Target, the bacterial damage-inducible protein DinB: MFKNRCSRWLAYERYCARAVVEALRSVPEARRREPPYQRAVTLLGHLAAALEVWLARVENRQAAVELFPADLSLEEAGHRIGQVLDRWEGYLAQLNPEDLGRTVRYQTTSGVWYNNTLEEIITHLFGHGAYHRGQIALLVRQLGGEPAVTDFIGWARSY

Starting binder, a 65-residue minibinder: SEIERLEQQLEEIEFQIMRVWPKIWSGDDKSPEELARLYAELERLMAEFDRKFDELMEARAEARK

Folding the sequences together gives this model.
Amino acid sequence: MFKNRCSRWLAYERYCARAVVEALRSVPEARRREPPYQRAVTLLGHLAAALEVWLARVENRQAAVELFPADLSLEEAGHRIGQVLDRWEGYLAQLNPEDLGRTVRYQTTSGVWYNNTLEEIITHLFGHGAYHRGQIALLVRQLGGEPAVTDFIGWARSY
Amino acid sequence: SEIERLEQQLEEIEFQIMRVWPKIWSGDDKSPEELARLYAELERLMAEFDRKFDELMEARAEARK
Repeated sequence: MFKNRCSRWLAYERYCARAVVEALRSVPEARRREPPYQRAVTLLGHLAAALEVWLARVENRQAAVELFPADLSLEEAGHRIGQVLDRWEGYLAQLNPEDLGRTVRYQTTSGVWYNNTLEEIITHLFGHGAYHRGQIALLVRQLGGEPAVTDFIGWARSY
Repeated sequence: SEIERLEQQLEEIEFQIMRVWPKIWSGDDKSPEELARLYAELERLMAEFDRKFDELMEARAEARK
């Protein structure tokens, strides 16, 4: 049960990353130098950075990443998400079900300390991803591309 | 640095957005007035995010020079 939920989350996040990369590839080539395109790619890179930062927090490490990377290629942004999801998979594979309830103590980038359960952190990453993918979908449509369909419930029917 | 501070500000705005936008989608009975207030707050936060995002991208471009 626990193992299945973790694998479902990871599979969903991998699907979303691929779908968003394809959506950005659907943007007409003539428009890929426009600021809205570059913004969308930076937001995709930000999804990878957020996953990286939160992995470091749950592992009691510092992450050395740009939170909103500039001048990232679409291919590199997609690659970064794949890599960090592989590391999340390795981390989750070592946990017992009760570990979802353990409290993680962490500092935000502004230095404020908080406590959250691991389950709350994963839920936050789910919502965080959904929000920014919505921003990216709007940008893709504005640029004349085809926005990704990333609603979880639709994806889950097929998984 | 200015880049670090802008990133900190963006993370804080993100946390605020993540607290507001799920309330709009909750199953709670909300008056039209309450919903309008939540939408206005979300729009304000999204506009603030966009402004800070542009500032950050400009700061990064300047730092590359």

The site was a largely helical face of DinB, with His46, His128 and His132 near Tyr131, a hydrophobic patch of Leu43, Leu67 and Phe68, and the charged Arg39 and Arg57. Two binder helices lay across it. All structures and binding outcomes here were computed, not measured. Each mutant was compared with its parent, the best design up to that point.

## Mutant 1

I17Q and F53M left predicted binding unchanged, and the parent stayed. Binder Met53 covered the same target residues as the phenylalanine (Arg39, Thr42, Leu43 and Phe68), suggesting that a ring was not essential there. Binder Gln17 only grazed target Tyr131, on which the isoleucine had rested.

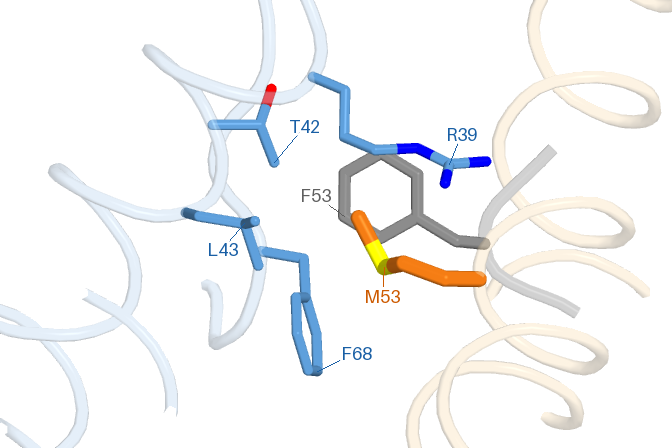
F53M beside target Arg39, Thr42, Leu43 and Phe68, with the old side chain gray, the new one orange and target residues blue. These views use one predicted model apiece and draw its polar contacts as dashes; the text follows the consensus of the predictions, so the two can differ.

## Mutant 2

E7D, E14T and L56M were predicted to weaken binding and were dropped. The complex could not be modelled reliably. In the parent, binder Glu14 hydrogen-bonded to target His46, His128 and His132, Glu7 bonded to the backbone of target Leu67 and Phe68, and Leu56 lay against that Phe68. The shorter aspartate and threonine may have fallen short of these partners.

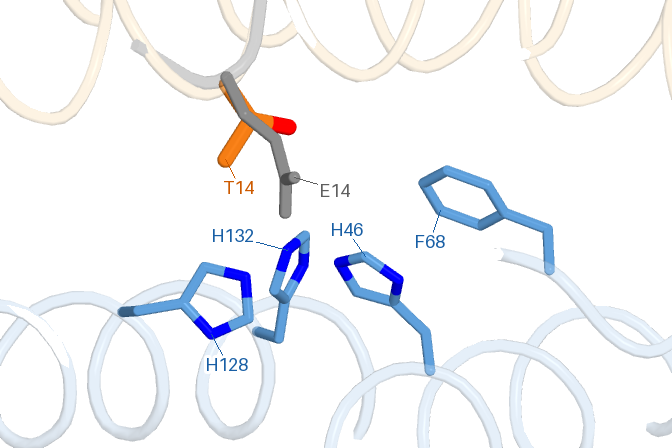
E14T with target His46, Phe68, His128 and His132.

## Mutant 3

With E14Q, F15W and M57I, predicted affinity was lower, and the parent was kept. The binder's placement was uncertain, so explanations are tentative. Glutamine kept the length of binder Glu14 but removed its charge beside the target histidines. Tryptophan may have crowded target Trp54, Thr108 and His124, while isoleucine replaced a flexible contact with target Thr42.

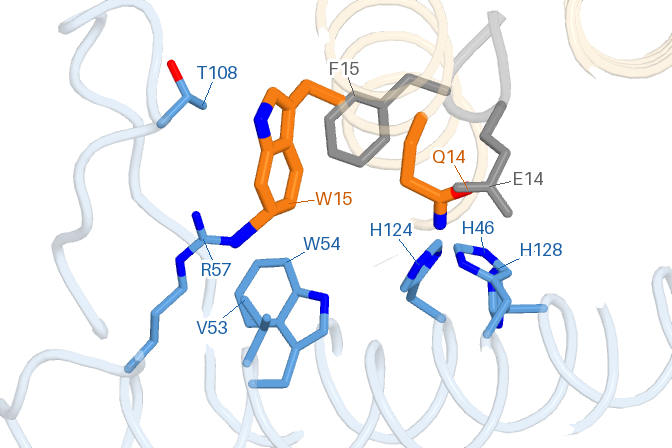
E14Q and F15W near target His46, Trp54, Arg57, Thr108, His124 and His128.

## Mutant 4

E12L, F49I and D50N gave what was expected to be a weaker binder, with no dependable binding mode, and were discarded. Binder Glu12 had made no lasting contact. The likelier costs were the ring of binder Phe49, which met target Leu43, Phe68 and His132, and the salt bridge from binder Asp50 to target Arg39.

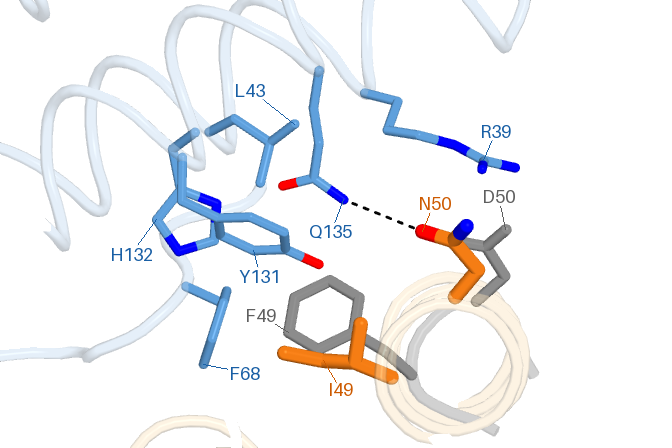
F49I and D50N among target Arg39, Leu43, Phe68, Tyr131 and His132.

## Mutant 5

Predicted binding was reduced by E7W and F53Q, so neither was kept. No trustworthy arrangement emerged. Tryptophan could not accept the target backbone's hydrogen bonds as binder Glu7 had, and glutamine put a polar group where binder Phe53 had met target Leu43 and Phe68. Either could explain the loss.

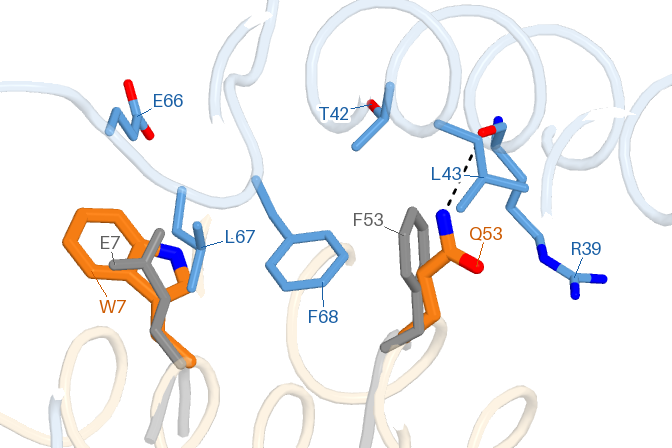
F53Q and E7W near target Arg39, Leu43, Leu67 and Phe68.

## Mutant 6

M18F and R60Q made the modelled interaction stronger, and this mutant became the parent. Binder Met18 had touched only target Tyr131, whereas phenylalanine also reached His124 and His128, plausibly suiting these flat rings. Binder Gln60 gave up the arginine's salt bridge to target Glu66 but kept its hydrogen bond to the Phe68 backbone.

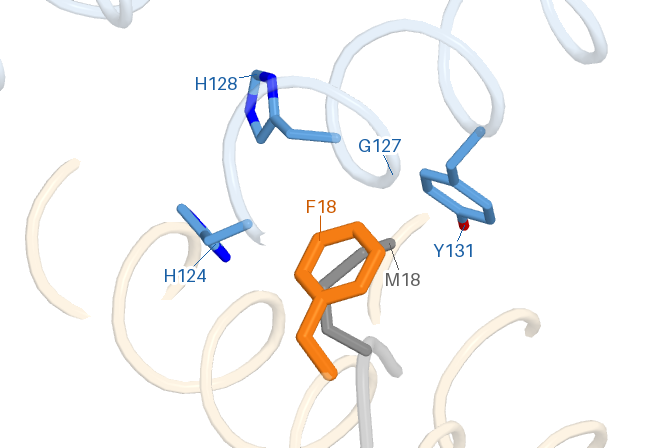
M18F against target His124, His128 and Tyr131.

## Mutant 7

R19Q and A61E made no difference to predicted binding and were not adopted. Neither binder position engaged the target consistently, before or after.

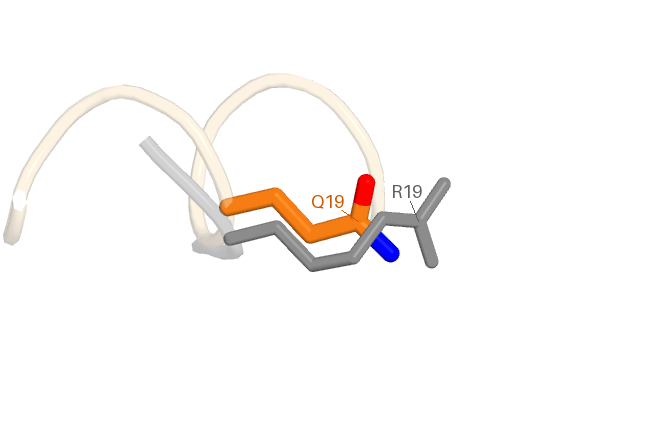
R19Q, with no target residue close enough to draw.

## Mutant 8

E7A and F49M lowered predicted affinity, and the parent stood. Binder Ala7 lost the glutamate's hydrogen bonds to the backbone of target Leu67 and Phe68. Binder Met49 merely brushed its neighbours, where phenylalanine had sat against target Phe68 and His132. Both helices appeared to loosen their hold.

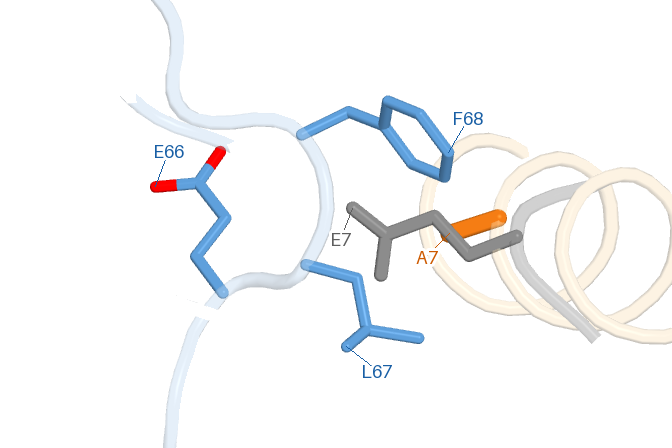
E7A beside target Glu66, Leu67 and Phe68.

## Mutant 9

After Q8I, F18M and F53L, predicted binding was about the same, so the parent remained. Binder Ile8 lost a hydrogen bond to the target Thr109 backbone, and Met18 lost contact with target His128. Binder Leu53 let go of target Thr42 but still met Arg39, Leu43 and Phe68. A new hydrogen bond between binder Gln60 and target Glu66 may have offset these losses.

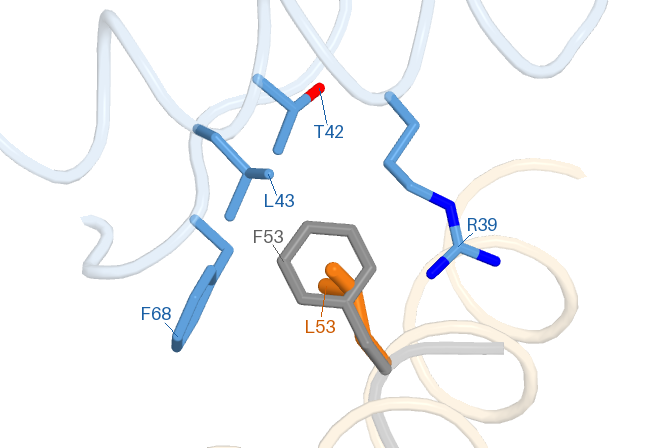
F53L with target Arg39, Thr42, Leu43 and Phe68.

## Mutant 10

F15Q, P22I and A61E were predicted to strengthen binding greatly, and all were carried forward. Binder Phe15 had leaned on target Trp54 and Thr108; glutamine instead hydrogen-bonded to Tyr106 and lay against Tyr114, a good chemical match for these strand tyrosines. Binder Ile22 only skimmed target Asn116 and Glu120, but removing a proline may have steadied the first helix. Binder Glu61 made no persistent contact. The gain could not be assigned to one edit.

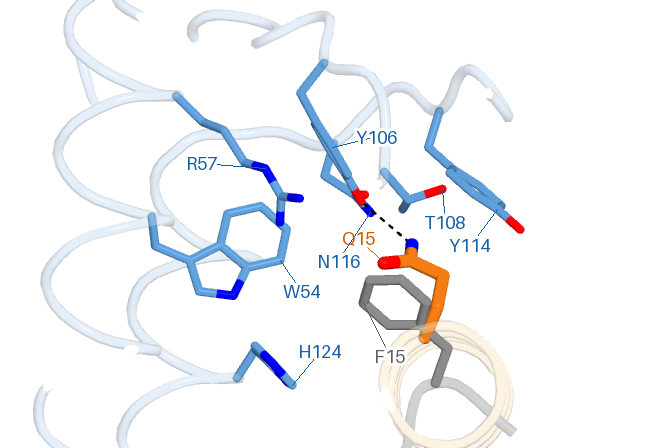
F15Q near target Trp54, Tyr106, Thr108 and Tyr114.

## Mutant 11

Predicted binding improved with E4K, M46Y and M57F, giving a new parent. Binder Phe57 kept the methionine's contacts with target Gln38 and Arg39 and traded Thr42 for Pro35, perhaps offering that helix a broader surface. Binder Tyr46 met target Tyr131 as methionine had, and position 4 stayed out of contact.

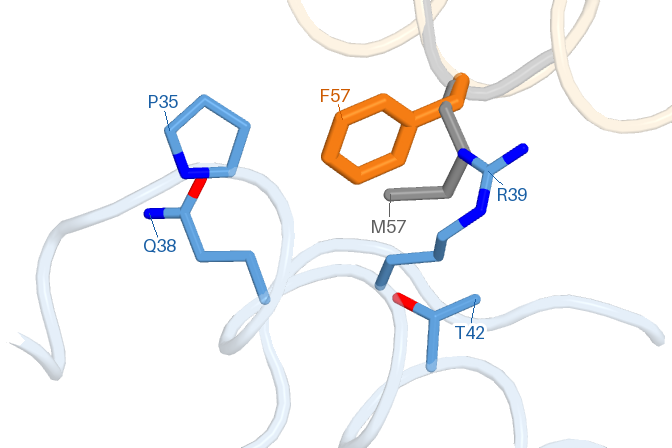
M57F against target Pro35, Gln38, Arg39 and Thr42.

## Mutant 12

The modelled interaction got much weaker with Q15W, F18N and R64M, which were rejected. Binder Trp15 touched target Tyr106 but lost the hydrogen bond to it. Binder Phe18 had by now settled among target Trp54, Asn116, Glu120, Ile121 and His124; the small, polar asparagine reached only His124, probably leaving that pocket underfilled. Binder Met64 forfeited the arginine's salt bridge to target Asp71.

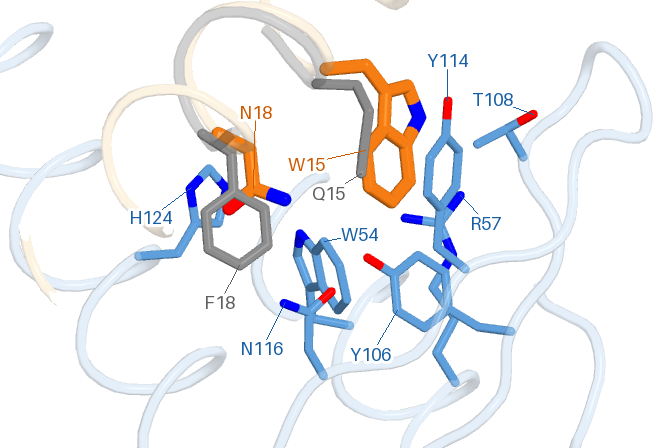
Q15W and F18N among target Trp54, Tyr106, Tyr114, Asn116 and His124.

## Mutant 13

Q8S and E61F left predicted affinity level, and the parent was retained. Binder Ser8 hydrogen-bonded to target Thr109, apparently substituting for the glutamine's bond to that residue's backbone. Binder position 61 had no regular partner in either form.

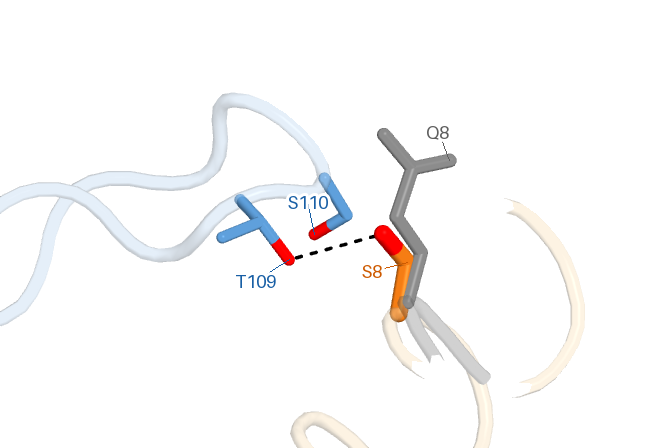
Q8S beside target Thr109 and Ser110.

## Mutant 14

E11H, F57E and Q60W were expected to make a far weaker binder and went no further. Binder His11 replaced a salt bridge to target Arg57 with a hydrogen bond and lost its bonds to Thr109. Binder Glu57 paired with target Arg39 but surrendered the ring's packing on Pro35 and Gln38. Binder Trp60 added packing yet lost the hydrogen bond to the target Phe68 backbone. The new contacts seemingly did not repay the losses.

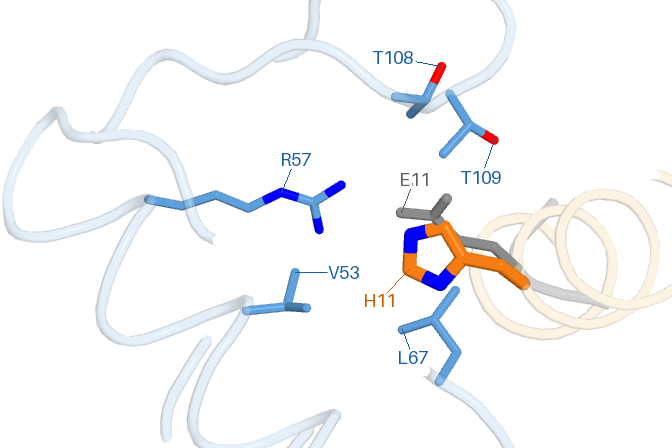
E11H near target Arg57, Leu67, Thr108 and Thr109.

## Mutant 15

Predicted affinity was higher with E11M and F53L, and both entered the parent. Binder Met11 kept only target Leu67, abandoning the glutamate's salt bridge to Arg57 and hydrogen bonds to Thr109. Binder Leu53 retained target Leu43 and Phe68, while binder Phe57 picked up target Thr42 and Asp50 bonded to target Tyr131. The contacts did not fully explain the gain, though methionine may have spared the cost of partly burying a charge.

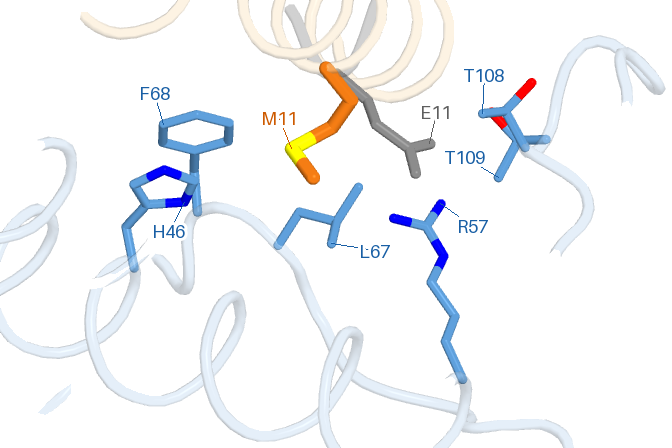
E11M with target Arg57, Leu67, Thr108 and Thr109.

## Mutant 16

E12Y, E61D and R64S reduced predicted binding and were set aside. Binder Glu61 now touched target Pro35 and formed a salt bridge with Arg39; aspartate kept only the bridge. Binder Ser64 lost the pairing with target Asp71, and Tyr12 found no partner. The longer side chains at 61 and 64 probably spanned the gap better.

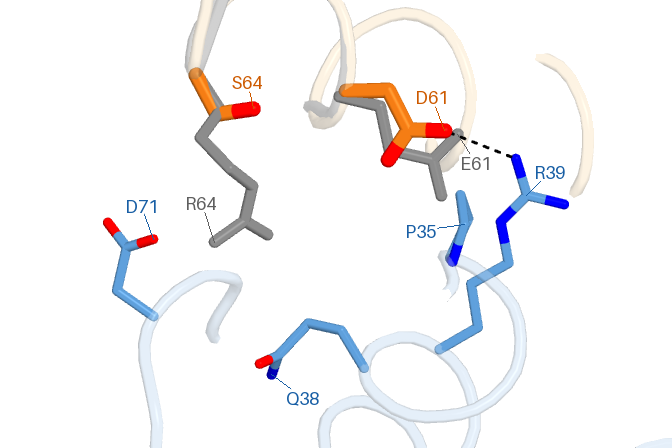
E61D and R64S with target Pro35, Arg39 and Asp71.

## Mutant 17

With M11R, Q15T and R19M the modelled interaction weakened, and the parent was kept. Binder Arg11 still touched target Leu67 but brought a positive charge near Arg57, a likely repulsion. Binder Thr15 lost the hydrogen bond to target Tyr106. Binder Met19 rested on target Tyr114 as the arginine had.

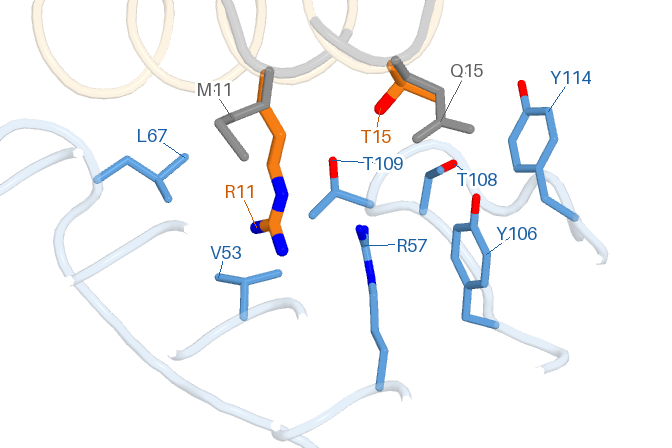
Q15T and M11R near target Arg57, Leu67, Tyr106 and Tyr114.

## The final design and the target's preferences

Mutant 15 was the best overall: SEIKRLEQQLMEIEQQIFRVWIKIWSGDDKSPEELARLYAELERLYAEFDRKLDELFEAQEEARK

It carried E4K, E11M, F15Q, M18F, P22I, M46Y, F53L, M57F, R60Q and A61E. Its interface was modelled with confidence, and its predicted binding was far stronger than the starting binder's.

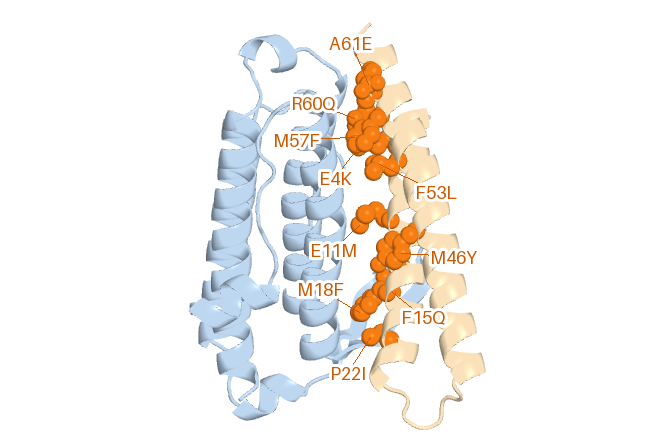
The final complex, with the target pale blue, the binder pale orange and side chains that differ from the start as orange spheres.

Because edits came in groups, preferences at single positions remain inferences. On the binder's first helix, the predictions favored Glu14 for target His46, His128 and His132, and Glu7 for the target Phe68 backbone. They also favored binder Gln15 bonding to target Tyr106, a large hydrophobic residue such as Phe18 by target Trp54 and His124, Met11 against target Leu67, and isoleucine over proline at 22.

On the second helix, they favored binder Phe49 against target His132, a hydrophobic residue at 53 for target Leu43 and Phe68, and Phe57 along target Arg39 and Thr42. Binder Asp50, Gln60, Glu61 and Arg64 supplied polar links to target Tyr131, the Phe68 backbone, Arg39 and Asp71, respectively.

The predictions argued against replacing binder Glu7, Glu14, Phe49 or Arg64, and against tryptophan or threonine at 15, a positive charge at 11, or polar side chains at 18, 53 and 57.